# A minibinder against the MutT protein of Bacillota

Target, the DNA mismatch repair protein MutT: MHMGYIEEIRSLTGSRPLILNSSAAIIKNKKDELLLVFRKDTNNWGLCGGYMELGETFEETMQREIREELHVASPCLKWCGIFSGAELYHEYPNGDQVYSVIALFEAEILEKDFKVDYEELSKFQYFPPNSLPAHMTQTTKLLLESYIP

Starting binder, 67 residues: LKDLTAKDIFKSMSKEEKKLFGKNPDDFYEYFKRILKEKGVETDEKELYKQAVKLQAYYNKYFEESQ

Predicted starting complex, target first:
């Protein structure tokens, strides 16, 4: 059985608000452009990341999400901070409600280990920091405001 | 023009226009939205943005391969 923690806890709680822990990563190329991931379910861009599973540290969560989304093992992570509070509220289309607690990292990934394939540009893109899409998750907007002065 | 789509607009754009908007899918989206509104074509904004992302990705793939 491969039901993750999030699926299991939702089966028990329904749509009631939950506090969930997550990790997100700032990933830059040599041109200082930010990697964003297109989220089809919310139809917008966001940082690479996801929710913590049972028994994980924030670092282990970030390592797992980078491995799963980008197929990169063992990225070098630098802790940037932790974010919480009312502004990290999100309601999903299915009615699920979350207040996120998010550990933000910088992740160093070598070009030999990851390059955006041209067929994947609708899924991943690097954006210049002065030309970020307005169609971003609210969480990503808040994290980037703290990161990019 | 009543059946005008984002793909039709994209095909009609010059290389210079595509280059101007190619760095950010938002630029294609806003351009498509404006043209469709001017022609009286109703659009689903969420679907239009998805199309803008795909077309902008296609442009970037084509431009980089055809240098």
């Amino acid at each position: 059985m491969h039901m993750g923690y999030i699926e299991e806890i939702r089966s028990l709680t329904g749509s009631r608000p939950l506090i969930l822990n997550s990790s997100a990563a700032i990933i830059k190329n040599k041109k200082d452009e930010l990697l964003l991931v297109f989220r089809k379910d919310t139809n917008n861009w966001g940082l690479c990341g996801g929710y913590m599973e049972l028994g994980e540290t924030f670092e282990e969560t970030m390592q797992r999400e980078i491995r799963e989304e980008l197929h990169v093992a063992s990225p070098c992570l630098k802790w940037c901070g932790i974010f919480s509070g009312a502004e990290l509220y999100h309601e999903y289309p299915n009615g699920d409600q979350v207040y996120s607690v998010i550990a933000l990292f910088e992740a160093e990934i070598l070009e030999k280990d990851f390059k955006v394939d041209y067929e994947e540009l609708s899924k991943f893109q690097y954006f210049p920091p002065n030309s970020l899409p307005a169609h971003m998750t609210q969480t990503t907007k808040l994290l980037l405001e703290s990161y990019i002065p | 023009l009543k059946d005008l789509t984002a793909k039709d607009i994209f095909k009609s754009m010059s290389k210079e226009e595509k280059k101007l908007f190619g760095k950010n899918p938002d630029d294609f989206y806003e351009y498509f939205k404006r043209i469709l509104k001017e022609k009286g074509v109703e659009t689903d904004e969420k679907e239009l943005y998805k199309q803008a992302v795909k077309l902008q990705a296609y442009y970037n793939k084509y431009f980089e391969e055809s240098q």

The site on the target comprised the strand residues Phe38, Asn43, Trp45, Gln125 and Phe127, the helical residues Leu121 and Ser122, and loops bearing Thr42, Tyr118, Glu119, Ser131, Pro133, Ala134 and His135. The binder met it mainly with its third and fourth helices.

All structures and binding effects described here were computed, not measured in a laboratory. Each variant was made from the best design so far, called the reference, and its swaps were carried forward only if it improved on that design.

## Variant 1

Predicted affinity following K46Q/K50R/V53A/K61N fell sharply from that of the starting design. No reliable pose emerged, so the old contacts were the only guide. Binder Val53 had rested on the target's Phe38, Trp45 and Ser122, and Lys61 had formed a salt bridge with the target's Glu119. Alanine would fill less space and asparagine carries no charge, but the swaps at 46 and 50, both beside the target's Asn43, may also have mattered.

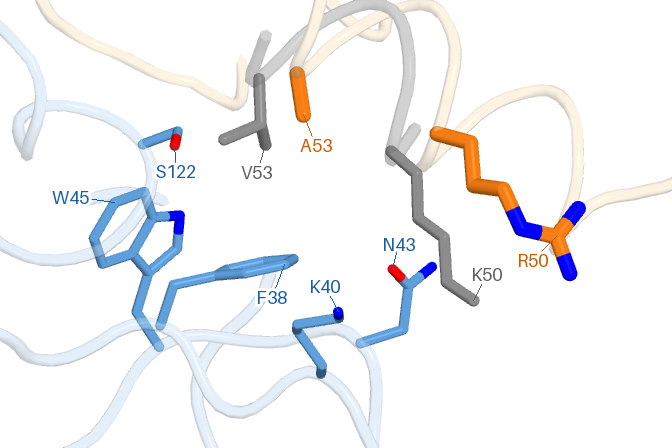
V53A and K50R overlaid on the reference pose near Phe38, Asn43, Trp45 and Ser122, with old side chains gray, new ones orange and target residues blue. Only one of the repeated predictions is pictured each time, with dashes for its possible hydrogen bonds; the text goes by what most predictions agree on, which may be fewer bonds.

## Variant 2

K23E/P25D/K61D/E64N made predicted binding much weaker, and the binder could not be placed with confidence. Its Pro25 had lain against the target's Trp45 and Phe127, an aromatic surface poorly suited to a carboxylate. Aspartate at 61 would also face the like charge of the target's Glu119. Either mismatch could have contributed.

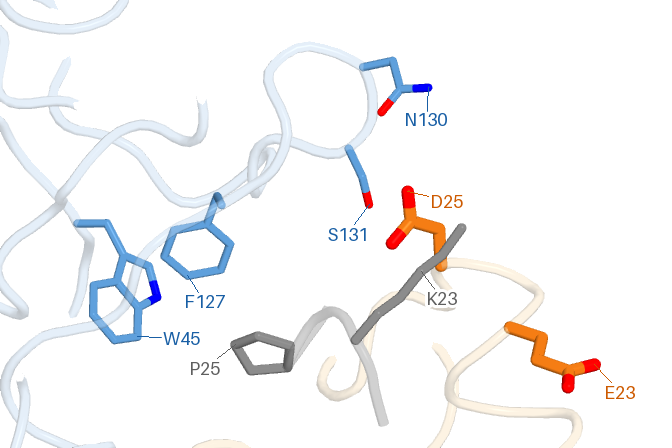
P25D and K23E overlaid on the reference pose near the target's Trp45 and Phe127.

## Variant 3

The Q56H/Y58E variant was predicted to be less able to bind. Histidine retained the hydrogen bond from binder Gln56 to the target's Gln125, and position 58 had no lasting contact in either form. Binder Asn24 and Asn60 even gained contacts with the target's Ser131 and Leu121, respectively, so the contacts did not explain the decline.

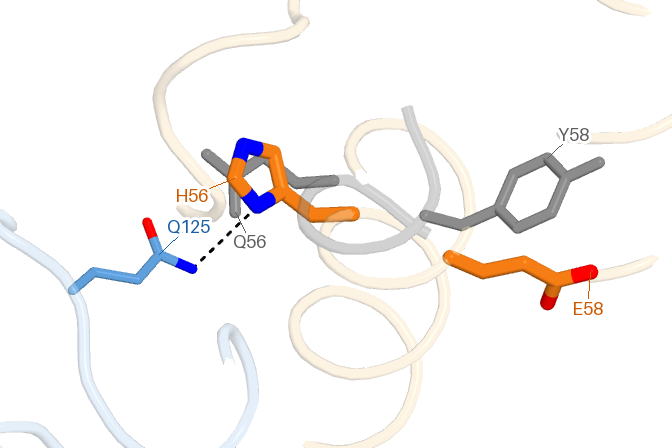
Q56H and Y58E, shown with the target's Gln125.

## Variant 4

For K46L/V53E/E64V/E65M, the modelled interface was far worse than that of the reference. No dependable pose was found. Glutamate at 53 introduced a charge where valine had covered the target's Phe38 and Trp45, plausibly at a high cost in lost hydration. The swaps at 64 and 65 simultaneously replaced both glutamates that had leaned on the target's Tyr118.

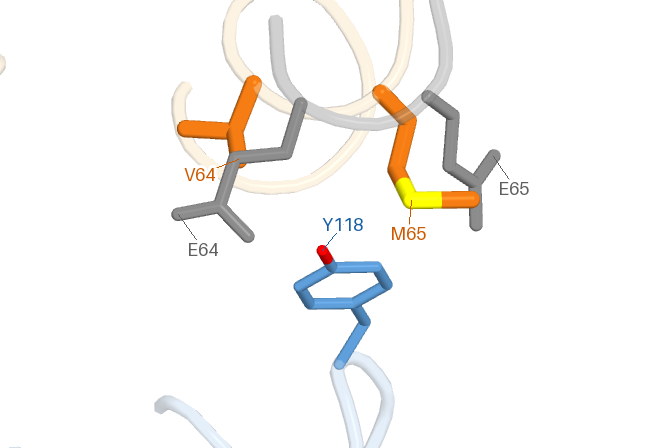
E64V and E65M overlaid on the reference pose beside the target's Tyr118.

## Variant 5

With N24M/Y49D/K50L/V53N, computed affinity decreased steeply, and the pose became uncertain. Binder Tyr49 had packed against the target's Phe38 and His135 while hydrogen-bonding to Trp45. Replacing both it and Val53 with short polar residues probably stripped this aromatic patch of its nonpolar partners.

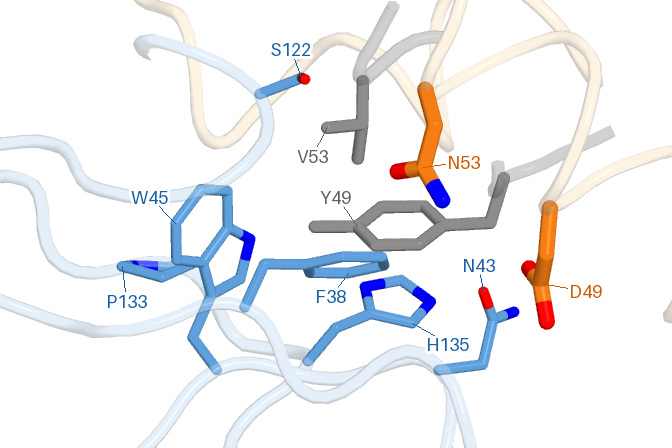
Y49D and V53N overlaid on the reference pose near the target's Phe38, Trp45 and His135.

## Variant 6

Y29F/K50G made predicted binding much stronger, and this variant became the reference. In the third helix, Phe29 lay against the target's His135 as tyrosine had. In the fourth, Lys50 had pressed on the target's Asn43, whereas glycine only grazed Asn43 and Phe38. Binder Tyr49 gained packing against the target's Trp45, although Asp26 lost its hydrogen bond to His135.

Removing the long lysine may have let the helix settle more snugly, outweighing glycine's usual cost to helix stability. Neither swap was tested alone, however, so the credit belonged to the pair.

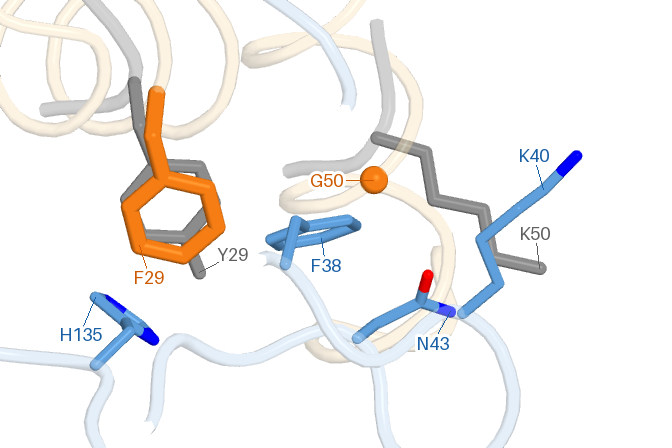
K50G and Y29F, shown with the target's Phe38, Asn43 and His135.

## Variant 7

F29E/N60I was expected to leave the binder less able to bind than the new reference. Glu29 exchanged ring packing on the target's His135 for a hydrogen bond. Ile60 packed on the target's Tyr118 and Leu121, which asparagine had only brushed, while binder Glu65 lost contact with Tyr118. The new contacts perhaps failed to repay the loss of the aromatic ring.

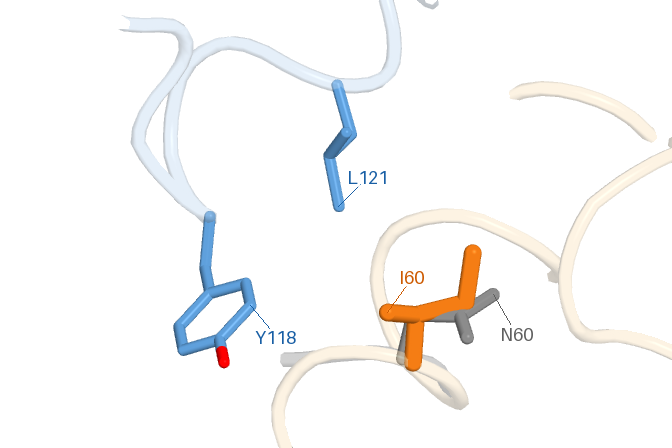
N60I beside the target's Tyr118 and Leu121.

## Variant 8

The predicted interface for K46L/Y49F/N60V/K61W was much poorer than that of the reference. With no trustworthy pose, the cause could only be inferred. Phenylalanine at 49 lacked the hydroxyl available to hydrogen-bond with the target's Trp45, and tryptophan at 61 could not form a salt bridge with the target's Glu119.

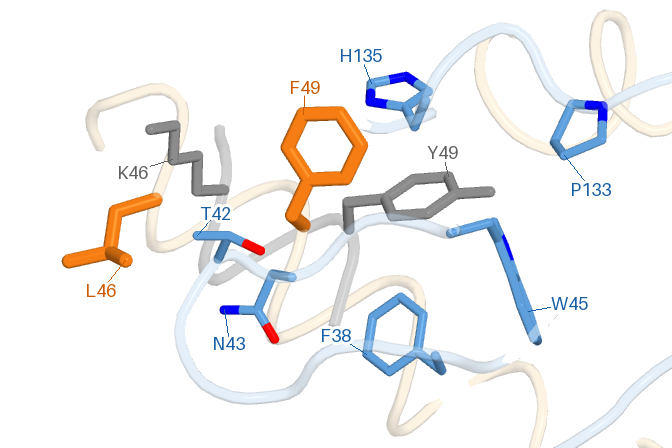
Y49F and K46L overlaid on the reference pose near the target's Phe38, Asn43, Trp45 and His135.

## Variant 9

Affinity following N24P/E47D/Q56S/N60D was predicted to drop greatly, and no convincing pose was obtained. Binder positions 24, 47 and 60 had made only glancing contacts, but Gln56 had hydrogen-bonded to the target's Gln125. Serine was probably too short to do so, and all four new residues favor helices less than, or constrain the backbone differently from, those they replaced.

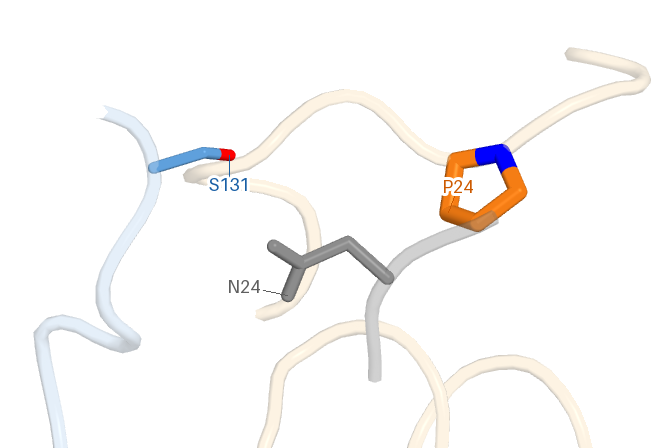
N24P overlaid on the reference pose beside the target's Ser131.

## Variant 10

A57Y/E65M weakened modelled binding severely. Tyr57 still touched the target's Leu121 and Ser122, as alanine had, but binder Val53 lost Ser122 and Gln56 lost its hydrogen bond to Gln125. This suggested that the large ring propped the fourth helix away from the target. Met65 also gave up glutamate's contact with the target's Tyr118.

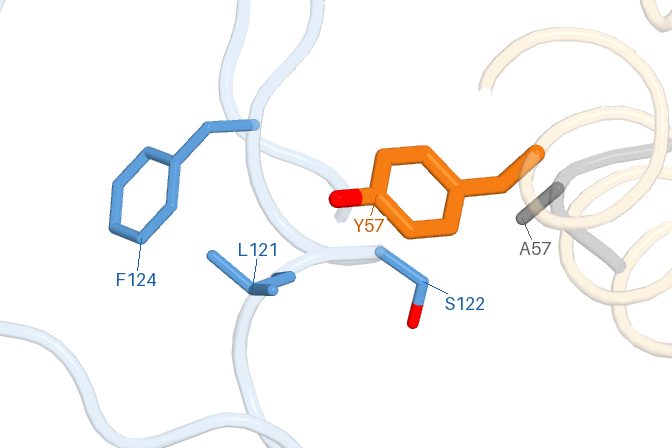
A57Y beside the target's Leu121, Ser122 and Phe124.

## Variant 11

The K46Q/Q56R variant was computed to bind less well. The backbone of binder residue 46 kept its hydrogen bond to the target's Asn43, and the glutamine added one to the backbone of Thr42. Arg56, however, found no stable partner, leaving the target's Gln125 to bond with the backbone of binder Lys23. Losing the Gln56 bond may have outweighed these gains, and binder Glu65 also slipped off the target's Tyr118.

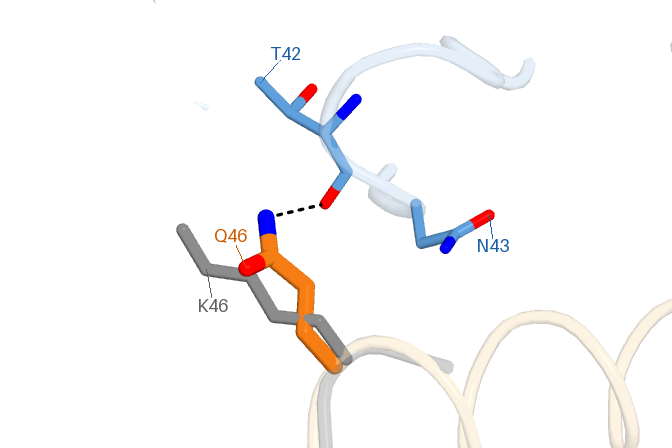
K46Q beside the target's Thr42 and Asn43.

## Variant 12

For D26V/G50Q, the interface was predicted to be far inferior to that of the reference, and the pose was unreliable. Binder Asp26 had packed on the target's Pro133 and hydrogen-bonded to the backbone of Ala134, a bond that valine's side chain cannot make. Glutamine at 50 also restored bulk near the target's Phe38 and Asn43, possibly crowding them.

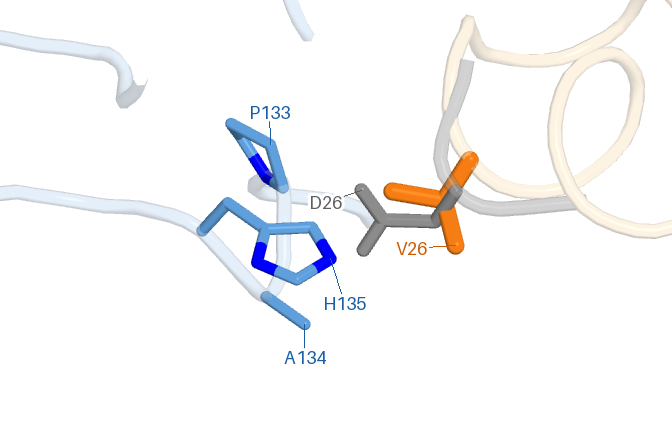
D26V with the target's Pro133, Ala134 and His135.

## Variant 13

Predicted affinity after D26R/F29Y/E47K/K61R decreased greatly, with no well-defined pose. Tyrosine at 29 had been compatible with the starting pose, and arginine at 61 preserved the positive charge. Suspicion therefore fell more on the charge reversals, especially at 26, where arginine could not replace aspartate as an acceptor for the backbone of the target's Ala134.

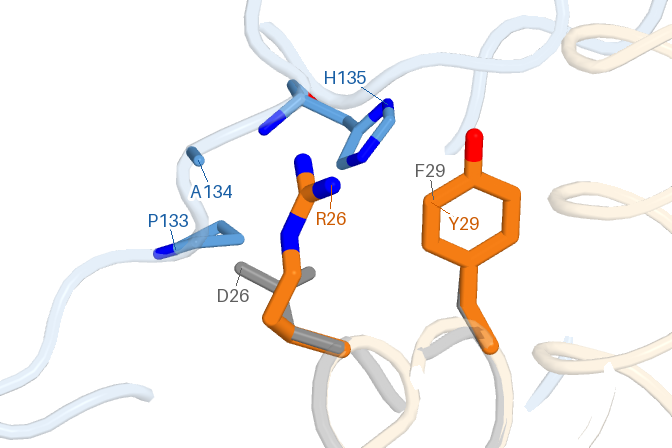
D26R and F29Y overlaid on the reference pose near the target's Pro133, Ala134 and His135.

## Variant 14

P25R/E47R/N60S/E65D made computed binding far weaker and left the binder's placement in doubt. A long, charged arginine was probably a poor substitute for the compact Pro25 ring against the target's Trp45 and Phe127. The other swaps, at more peripheral positions, could not be excluded as causes.

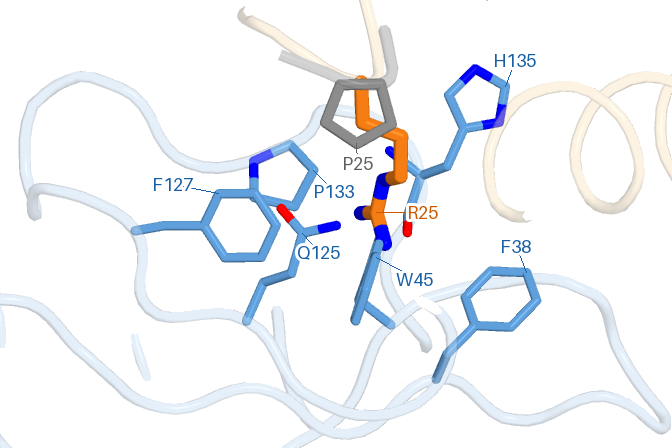
P25R overlaid on the reference pose near the target's Trp45 and Phe127.

## Variant 15

A57G/E65R was predicted to leave the binder less able to bind. Gly57 only skimmed the target's Tyr118 and Leu121, where alanine had packed against Leu121 and Ser122. Arg65 maintained contact with Tyr118, and binder Asn60 gained contact with Leu121. Together with A57Y, this suggested a space suited to a methyl group, although both variants also altered position 65.

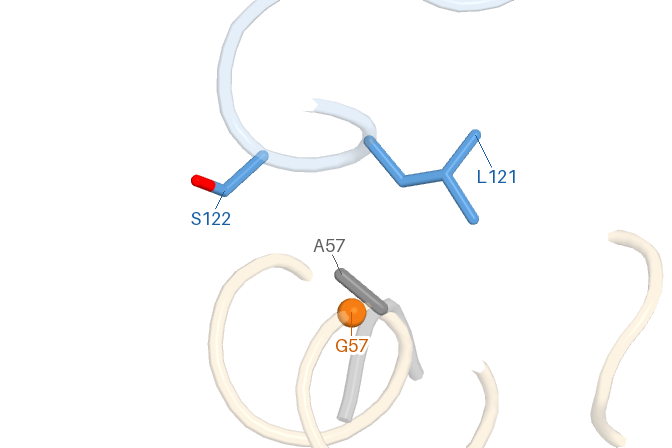
A57G beside the target's Leu121 and Ser122.

## Variant 16

The modelled interface for S12L/Y58E/N60M/E64A was better than that of the reference, and this variant took its place. Met60 packed on the target's Leu121, which asparagine had scarcely reached. Ala64 settled against the target's Tyr118, where Glu64 had no persistent contact in the preceding reference, while binder Glu65 lost its own contact there.

Nonpolar cover for these target residues was a plausible benefit. Positions 12 and 58 made no steady contact with the target, though indirect effects remained possible.

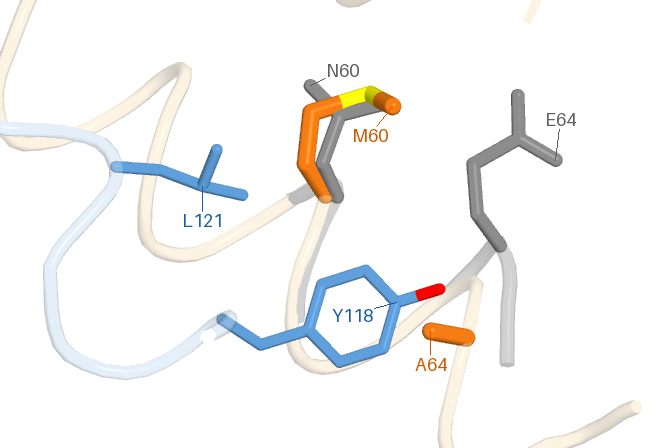
N60M and E64A beside the target's Tyr118 and Leu121.

## Variant 17

Following G22S/K46G/M60N/A64Y, predicted affinity fell far below that of the new reference. Ser22 stayed clear of the target, Gly46 preserved the backbone hydrogen bond to the target's Asn43, and Tyr64 still packed on Tyr118. Asn60, however, largely lost the target's Leu121, and binder Gln56 lost its bond to Gln125. These losses may have outweighed new hydrogen bonds from binder Lys23 and Asn24 to the target's Gln125 and Ser131, respectively.

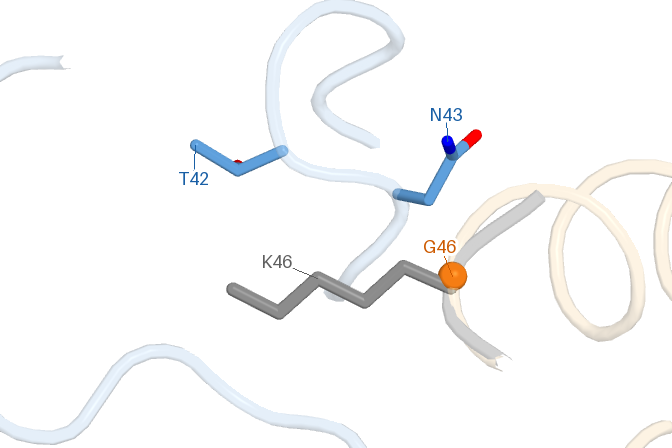
K46G beside the target's Thr42 and Asn43.

## The final design

The best design was variant 16, which carried Y29F/K50G and S12L/Y58E/N60M/E64A. It was predicted to bind far better than the start, with a confidently modelled interface.

Final sequence: LKDLTAKDIFKLMSKEEKKLFGKNPDDFFEYFKRILKEKGVETDEKELYGQAVKLQAEYMKYFAESQ

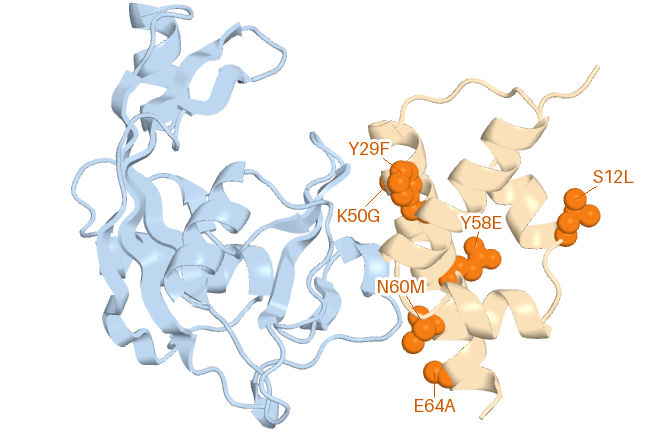
The final complex, with the target pale blue, the binder pale orange and the side chains that differ from the start as orange spheres.

## What the target wants from a binder

The predictions favored close nonpolar packing on the target's aromatic patch. Binder Pro25 covered Trp45 and Phe127, Val53 covered Phe38 and Trp45, and Phe29 lay on His135. Tyr49 spanned Phe38, Trp45 and His135 while supplying a hydrogen bond. Further along the fourth helix, the favored residues were a small Ala57 against the target's Leu121 and Ser122, a flexible, nonpolar Met60 against Leu121, and Ala64 against Tyr118. At binder position 50, the best designs had no side chain.

Polar pairs framed this packing: binder Asp26 with the backbone of the target's Ala134, Gln56 with Gln125, Lys61 with Glu119, and the backbone of residue 46 with Asn43.

The predictions argued against charged or short polar residues at binder positions 25, 49 and 53, bulk at 50 and 57, and the replacement of Asp26, Gln56 or Lys61. Extra hydrogen bonds did not by themselves improve a design. Because every variant combined several swaps, these preferences remain inferences about each position.